How does a small helical protein hold on to a surface that is part oily and part polar? Hydrocarbon side chains need partners that fit them closely enough to exclude water, while amides and exposed backbone need hydrogen bonds to replace the water they lose. That is the problem at this site on an archaeal ribonuclease PIN domain-containing protein, approached here with a 66-residue minibinder. All structures and outcomes below are computed, and no experiment supports them.

The target sequence is: MSVEKKRVLVLDATVAYSGYDPFMVSEEQYTTSKIMSEIKKNSKLAIAVNLGVVKIRDPSENVVREIIEMVKNHCEEPNLSDADISVLALAYEFSKEGANALIISDDYSLQNMAKILGLKISRYGRPFIRHILYRVKICEKCKRKYSPDYPGKTCEICGGRILSKVVKRVKVYEKSSQGN

The starting binder is: NSRIERIFKRLRRKAKTPKERDYVSRTIRIARRRLSEGESDEAVYEFLKDVLRVLFGDDSDDDDDQ

The two are predicted to dock like this:
Amino acid sequence: MSVEKKRVLVLDATVAYSGYDPFMVSEEQYTTSKIMSEIKKNSKLAIAVNLGVVKIRDPSENVVREIIEMVKNHCEEPNLSDADISVLALAYEFSKEGANALIISDDYSLQNMAKILGLKISRYGRPFIRHILYRVKICEKCKRKYSPDYPGKTCEICGGRILSKVVKRVKVYEKSSQGN
Amino acid sequence: NSRIERIFKRLRRKAKTPKERDYVSRTIRIARRRLSEGESDEAVYEFLKDVLRVLFGDDSDDDDDQ
């Protein structure tokens, strides 16, 4: 029976201004020097770094260049800062080292690119519960189901309109949270 | 400095969980180290106020207790 990979969290700048509380998390938490340069020094994230709750780790230059190339291959205008790239690169580097890296961010562009690159990402939430939404596409007329990435706007069978629907909401509890 | 010692006492009083007590211990250690390295009492006091606010939501500048 294999042991689960160690979870590490990679925090972007949105954590500094969110309800995410790094002091309630027991997993290893990291951010990058570029993220630190973007946030206010009296912010929750900056204090967490000063206290050693969140560690600074910068990705290697080789991994950063690899991430930049992958981003360019997938998106003409990714709307990602150098700090966003550093977060993607750090998470990718952890994954190559065999860690279970999870990016914590509310930034849409970062979330979208992380998913495209196969990197795990989650929005912050209340300190005890996060929800993962599962979506399907459904024909409004005949109720035929399609995968979420179905490209059409009309049903192949009956020509009805295709709607995106949430079909499952899964609560995710952080193992490190005491009483949450 | 009595102001710094008072805020240390306040931090200790606010810490309810083992994690919070650990964070308060780290805070006090860091503050004492910065003082011993010659950092001003005012700069260290401001750091301690930021920690109170971040860990416990306690903003002593907004405390209406006169």
């Amino acid at each position: 029976m294999s042991v689960e990979k160690k979870r590490v969290l990679v925090l972007d700048a949105t954590v500094a201004y969110s309800g995410y509380d790094p002091f309630m998390v027991s997993e290893e938490q990291y951010t990058t020097s570029k993220i630190m340069s973007e946030i206010k020094k009296n912010s929750k994230l900056a204090i967490a770094v000063n206290l050693g709750v969140v560690k600074i780790r910068d990705p290697s230059e080789n991994v950063v260049r690899e991430i930049i190339e992958m981003v360019k291959n997938h998106c003409e205008e990714p709307n990602l800062s150098d700090a966003d790239i550093s977060v993607l690169a750090l998470a990718y580097e952890f994954s190559k080292e065999g860690a279970n890296a999870l990016i914590i961010s509310d930034d849409y562009s970062l979330q979208n690119m992380a998913k495209i690159l196969g990197l795990k990402i989650s929005r912050y939430g209340r300190p005890f519960i996060r929800h993962i939404l599962y979506r399907v596409k459904i024909c409004e007329k005949c109720k035929r189901k399609y995968s979420p990435d179905y490209p059409g706007k009309t049903c192949e069978i009956c020509g009805g309109r295709i709607l995106s629907k949430v079909v499952k909401r899964v609560k995710v509890y952080e193992k490190s949270s005491q009483g949450n | 400095n009595s102001r710094i010692e008072r805020i240390f006492k306040r931090l200790r009083r606010k810490a309810k969980t083992p994690k919070e007590r650990d964070y308060v211990s780290r805070t006090i250690r860091i503050a004492r180290r910065r003082l011993s390295e010659g950092e001003s009492d005012e700069a260290v006091y401001e750091f301690l106020k930021d920690v109170l606010r971040v860990l416990f939501g306690d903003d002593s500048d907004d405390d209406d207790d006169q």

In the starting model, the binder's second helix sets Tyr23 against the target's loop residues Phe23 and Val53, while Arg26 hydrogen-bonds to the backbone of target Leu51. From the third helix, Asp50 and Arg53 meet target Asn42, Val51 rests on target Ile47, and Val54 and Leu55 gather at target Phe23. Every edit is to the binder, and each variant is compared with the template, the best design so far.

What does Val54→Gln/Leu55→Met do in the third helix? It is predicted to weaken binding greatly. Val54 lies against the target's Phe23, Lys44 and Ile47, with Leu55 also on Phe23, but the variant has no reliable bound arrangement. A polar amide and a flexible methionine probably make a poor substitute for two compact hydrocarbons, though their separate effects are unknown.

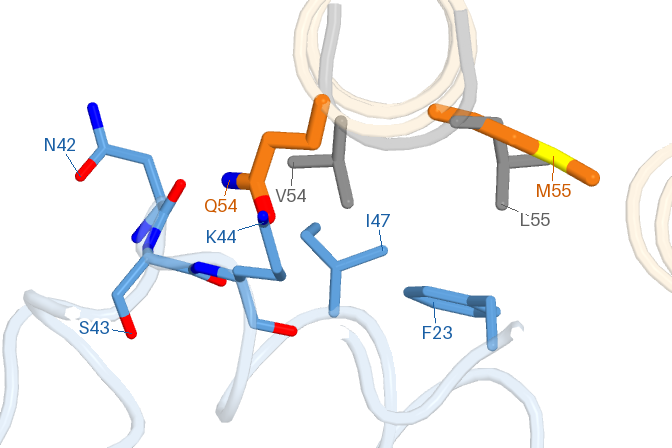
Val54→Gln/Leu55→Met near target Phe23, Lys44 and Ile47, with old side chains gray, new ones orange and target residues blue. These views use one predicted model apiece and draw its polar contacts as dashes; the text goes by what most predictions agree on, which may be fewer bonds.

What about reversing a charge on the same helix, with Arg53→Glu? This variant ranks lower. Arginine donates a hydrogen bond to the backbone of target Asn42, and with glutamate the model cannot settle on a placement. A carboxylate is shorter and cannot donate to a backbone carbonyl, which may explain the loss.

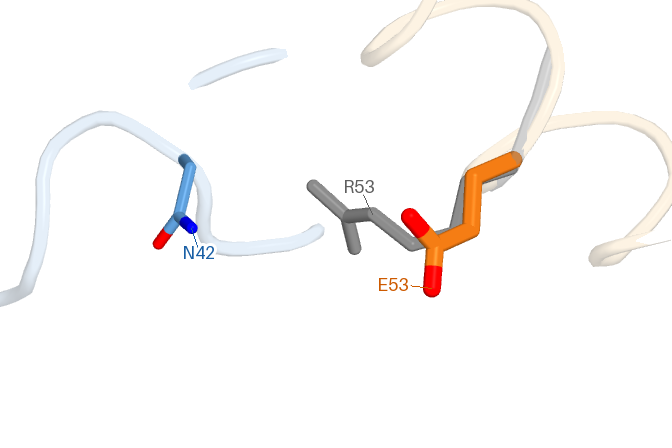
Arg53→Glu beside target Asn42.

How does an aromatic ring fare, with Leu55→Phe alone? The variant is a far poorer predicted binder. Leucine's contact with target Phe23 gives way to an uncertain complex. Two phenyl rings can pack well together, but only with room and a suitable angle. Since both side chains are hydrophobic, the likely difficulty is shape.

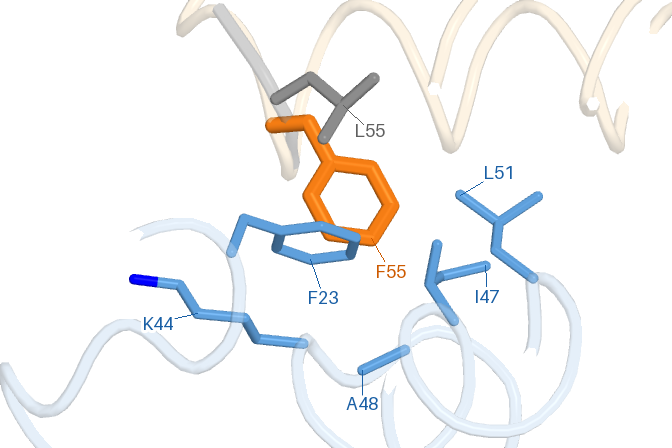
Leu55→Phe among target Phe23, Lys44, Ile47 and Leu51.

What follows from editing two helices at once, with Tyr23→Ile/Asp50→Asn? The pair is expected to reduce affinity. Where tyrosine lay firmly on target Phe23 and Val53, isoleucine only grazes Phe23 and Leu51. The binder shifts, and Asn50 keeps the contact with target Asn42 while adding Ile47. Binder Lys19 also gains a hydrogen bond to the backbone of target Val25, and binder Val51 reaches target Leu51. These additions may not repay the looser packing at position 23, but neither edit is tested alone.

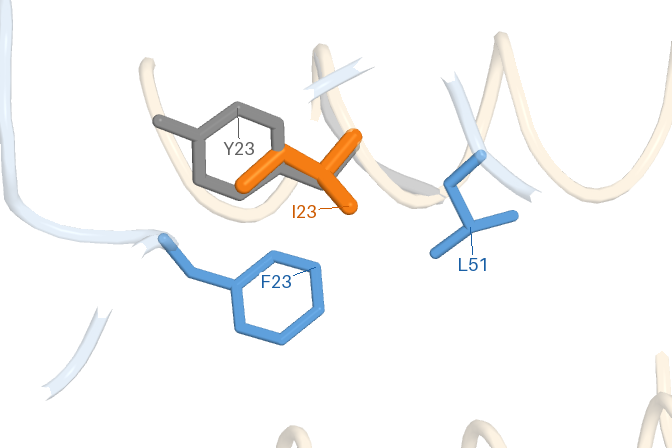
Tyr23→Ile with target Phe23 and Leu51.

How does the second helix respond to Lys19→Arg/Arg26→Gly? The change is predicted to be strongly deleterious. Lys19 only brushes target Val25, whereas Arg26 hydrogen-bonds to the backbone of target Leu51, and the variant yields no trustworthy complex. Glycine removes that bonding side chain and tends to loosen a helix, making it the likelier cause, although Arg19 cannot be cleared.

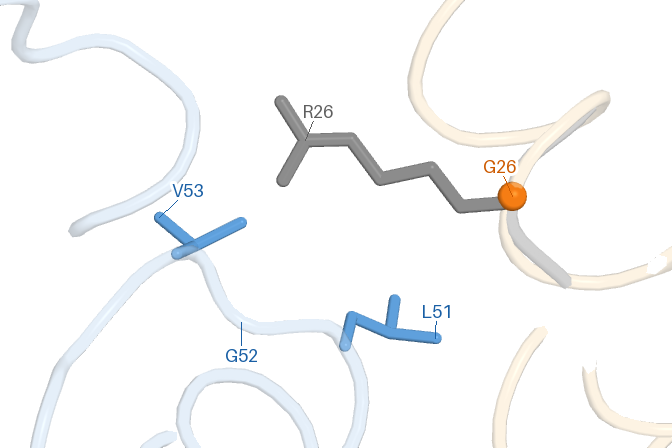
Arg26→Gly near target Leu51, Gly52 and Val53.

What happens with Tyr23→Arg? It ranks far lower. The tyrosine ring covers target Phe23 and Val53, while the arginine variant cannot be placed with confidence. Arginine can stack on aromatic rings, but here the cost of bringing a charge into a nonpolar patch probably dominates.

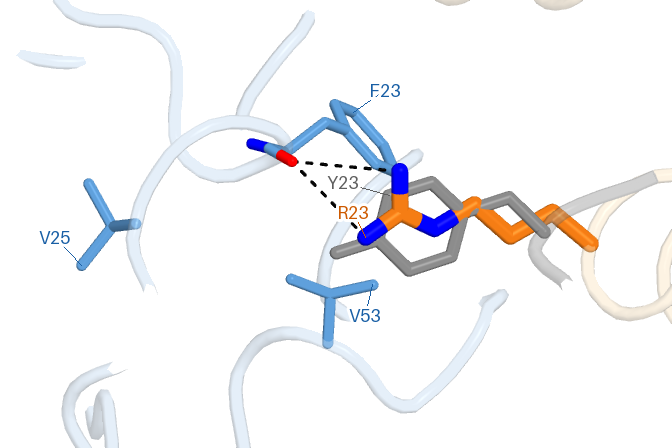
Tyr23→Arg with target Phe23, Val25 and Val53.

Where does Val51→Ile/Leu55→Ser lead? It is expected to reduce affinity sharply. In the template, Val51 meets target Ile47 and Leu55 meets target Phe23, and after the edits no dependable binding mode remains. Isoleucine adds a single carbon, whereas serine strips away most of leucine's hydrocarbon. Serine is thus the stronger suspect, and the result says little about Ile51 itself.

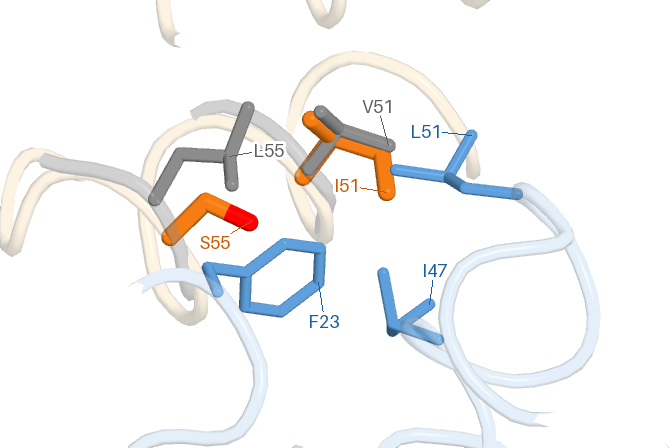
Val51→Ile/Leu55→Ser facing target Phe23, Ile47 and Leu51.

What does the combination Asp50→Asn/Leu55→Met give? A much poorer predicted binder results. The original residues touch target Asn42 and Phe23 respectively, but the new complex is too uncertain to assign contacts. Asn50 has already appeared in a well-defined complex, whereas neither Met55 variant forms one. That suggests, without isolating the cause, that an unbranched chain cannot reproduce leucine's fit.

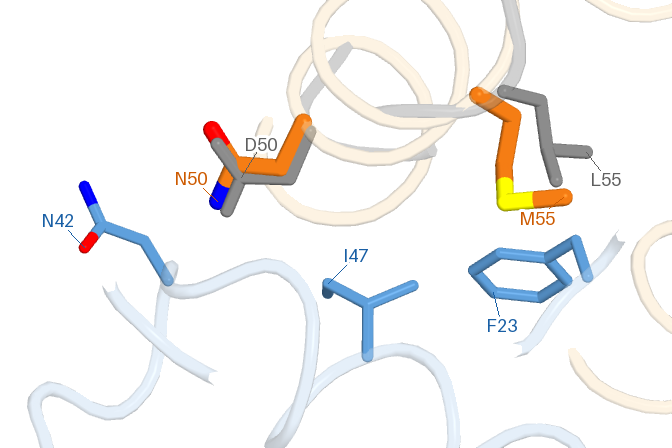
Asp50→Asn/Leu55→Met near target Phe23, Asn42 and Ile47.

And a charge reversal in the acidic tail, Asp62→Lys? It is predicted to be neutral. The binder's position shifts, but neither side chain makes a lasting contact with the target. This charge presumably faces water, and the starting design remains the template.

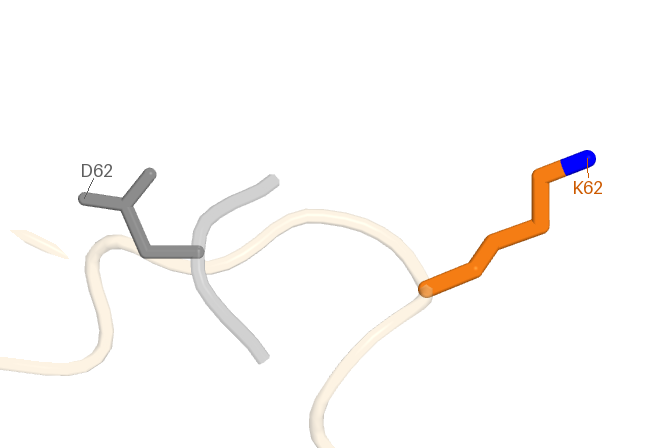
Asp62→Lys, with no target residue near enough to draw.

What comes of swapping a hydroxyl for a methyl in the second helix, with Thr27→Val? The edit is predicted to weaken binding. Threonine makes only slight contact with target Leu51, yet the valine variant has no convincing placement. The two residues are nearly the same size, and so faint a contact does not explain the result.

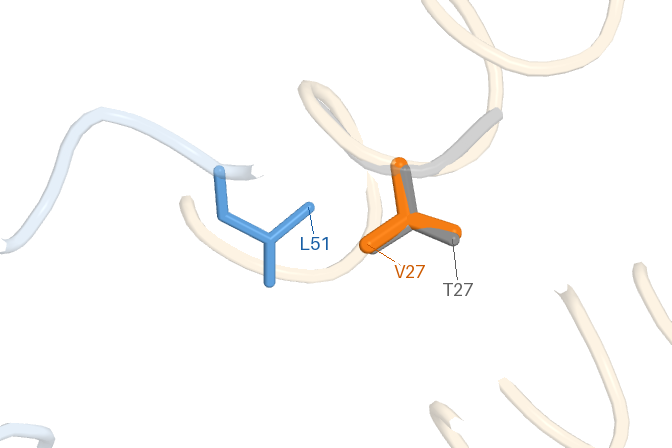
Thr27→Val beside target Leu51.

How does Tyr23→Leu compare? It is expected to enhance affinity, and it becomes the template. Leucine gives up tyrosine's contact with target Val53 but stays against target Phe23. As the binder repositions, its Lys19 hydrogen-bonds to the backbone of that phenylalanine, and its Asp50 gains packing on target Ile47. A smaller nonpolar side chain may let the helices seat better. Shape probably matters too: isoleucine has the same atoms but branches nearer the backbone, and it hardly reached Phe23 in the variant that also carried Asn50.

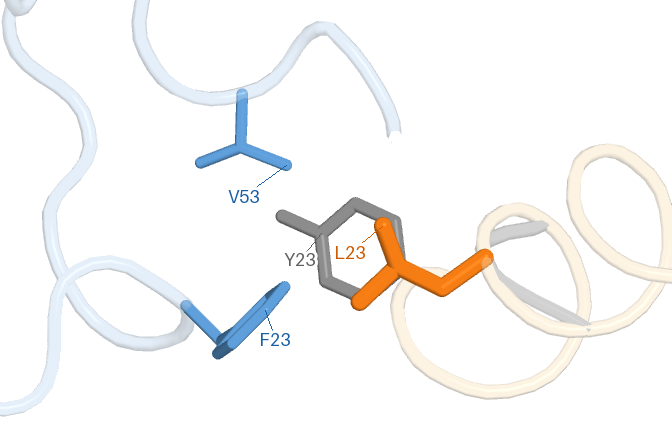
Tyr23→Leu with target Phe23 and Val53.

What does Thr27→Ala/Glu39→Trp do to this template? The pair is predicted to be beneficial, and both edits are carried forward. Ala27 skims target Leu51 as threonine did, and position 39, in a loop, makes no steady target contact before or after. The differences lie nearby, where binder Arg26 now packs against target Leu51 and binder Ile30 ceases to. Alanine favors helices and, unlike valine, frees space, which could help Arg26 settle. An indirect contribution from Trp39 remains possible.

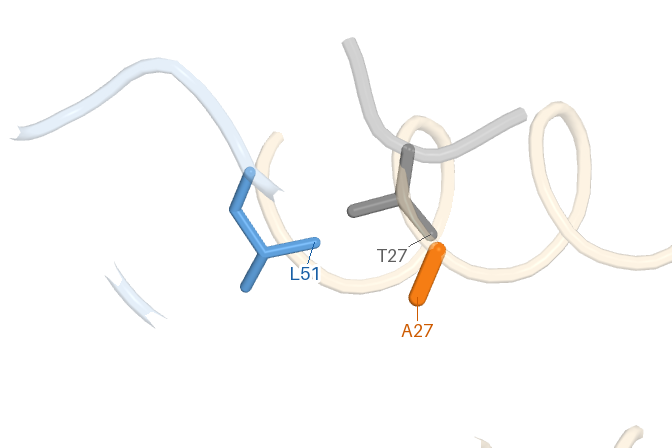
Thr27→Ala beside target Leu51.

What about Phe47→Tyr/Phe56→Arg, both in the third helix? This variant ranks much lower. Binder Phe47 rests on target Ile47 and Asn50, Phe56 has no regular target contact, and the edited binder finds no clear docking position. The added hydroxyl may be hard to accommodate at the interface, or Arg56 may disturb the binder's own packing. The pair cannot distinguish these explanations.

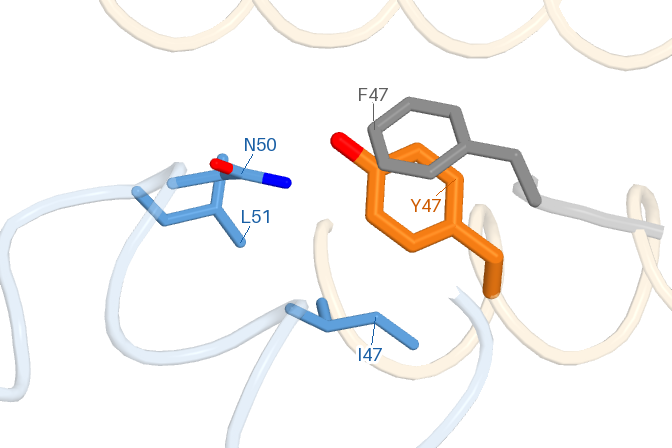
Phe47→Tyr against target Ile47, Asn50 and Leu51.

What is the effect of Ile30→Met/Asp64→Lys, in the second helix and the tail? Predicted binding is essentially unchanged, so the template stays. Ile30 lightly touches target Asn50 and Leu51, Met30 brushes only Asn50, and position 64 stays out of steady contact. Binder Arg34 gains a hydrogen bond to target Asn50, but with no net benefit, perhaps because water already serves these polar groups well.

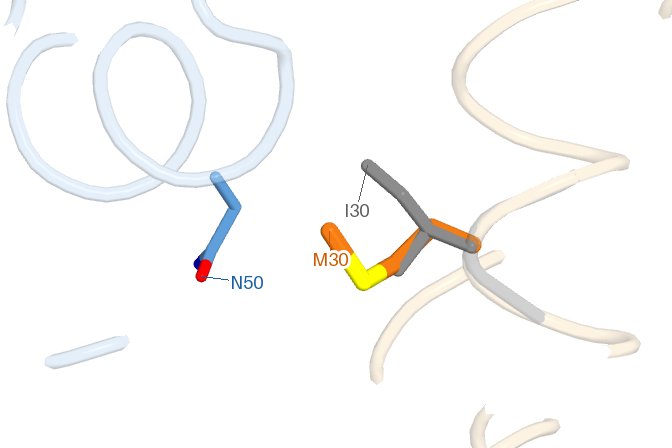
Ile30→Met near target Asn50.

How does Leu55→Tyr/Asp65→Gln turn out? It is predicted to weaken binding severely. Leu55 sits on target Phe23 and Asp65 has no stable target partner, while the variant lacks a credible bound structure. Other tail edits have made little difference, and phenylalanine at 55 was very damaging alone, so the bulky tyrosine ring is the probable cause.

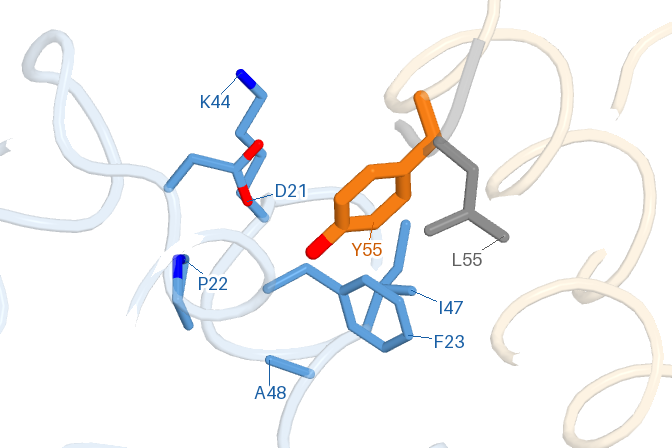
Leu55→Tyr near target Pro22, Phe23, Lys44 and Ile47.

What does Lys19→Tyr/Ile30→Val do along the second helix? The variant is a better predicted binder and becomes the template. Tyr19 keeps the hydrogen bond that lysine made to the backbone of target Phe23, and Val30 grazes target Asn50 while losing the light touch on Leu51. The binder shifts, its Arg34 hydrogen-bonds to target Asn50, and its Val51 regains packing on target Ile47. The Arg34 bond also appeared in the neutral Met30 variant, so it is unlikely to be the whole explanation. A stiffer side chain at 19 or a smaller one at 30 may improve the seating, but neither edit can claim the gain alone.

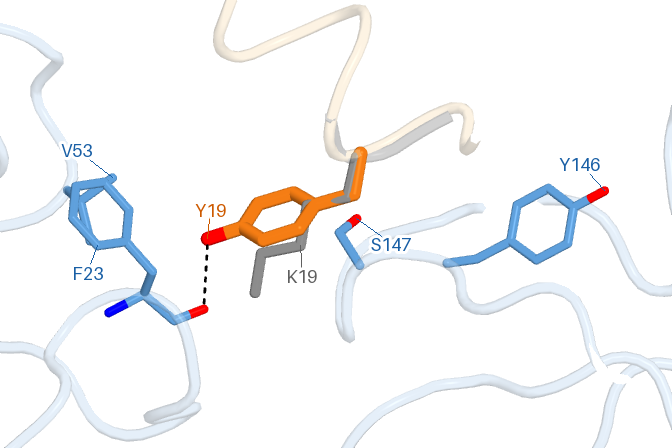
Lys19→Tyr with target Phe23, Val53, Tyr146 and Ser147.

This last template is the best design overall. It carries Lys19→Tyr/Tyr23→Leu/Thr27→Ala/Ile30→Val/Glu39→Trp, ranks far higher than the starting binder and has a confidently predicted interface.

Its sequence is: NSRIERIFKRLRRKAKTPYERDLVSRAIRVARRRLSEGWSDEAVYEFLKDVLRVLFGDDSDDDDDQ

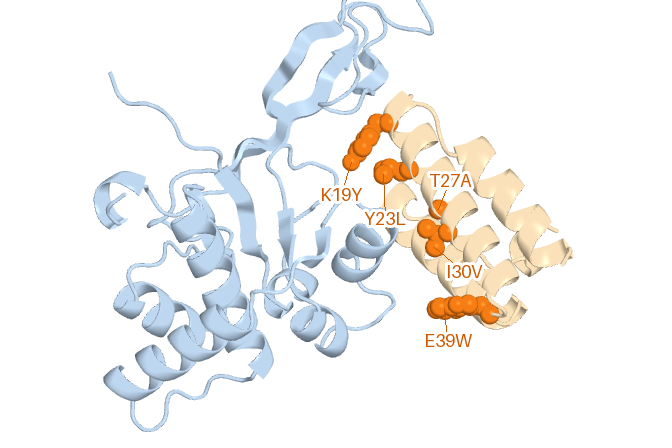
The final complex, with the target pale blue, the binder pale orange and side chains that differ from the start as orange spheres.

What, then, does this target want? The predictions favor closely fitted hydrocarbon around its Phe23 and Ile47. Binder Leu23, Val54 and Leu55 cover Phe23, while binder Phe47, Val51 and Val54 cover Ile47, with Asp50 alongside. Leucine is the best residue tried at both 23 and 55. Every variant that replaces Leu55 ranks far lower, though only phenylalanine is tested alone.

Around that center, the predictions favor hydrogen-bond donors: binder Tyr19, Arg26 and Arg53 reach the target backbone at Phe23, Leu51 and Asn42 respectively, and Arg34 meets target Asn50. Small side chains at binder positions 27 and 30 accompany the predicted gains, always with a second edit, while the tail charges at 62 and 64 appear to matter little. The changes to avoid are a positive charge at 23, valine at 27, an acid at 53 and a ring at 55. On the weaker evidence of paired edits, the predictions also discourage glycine at 26 and added polar groups at 47, 54 or 55.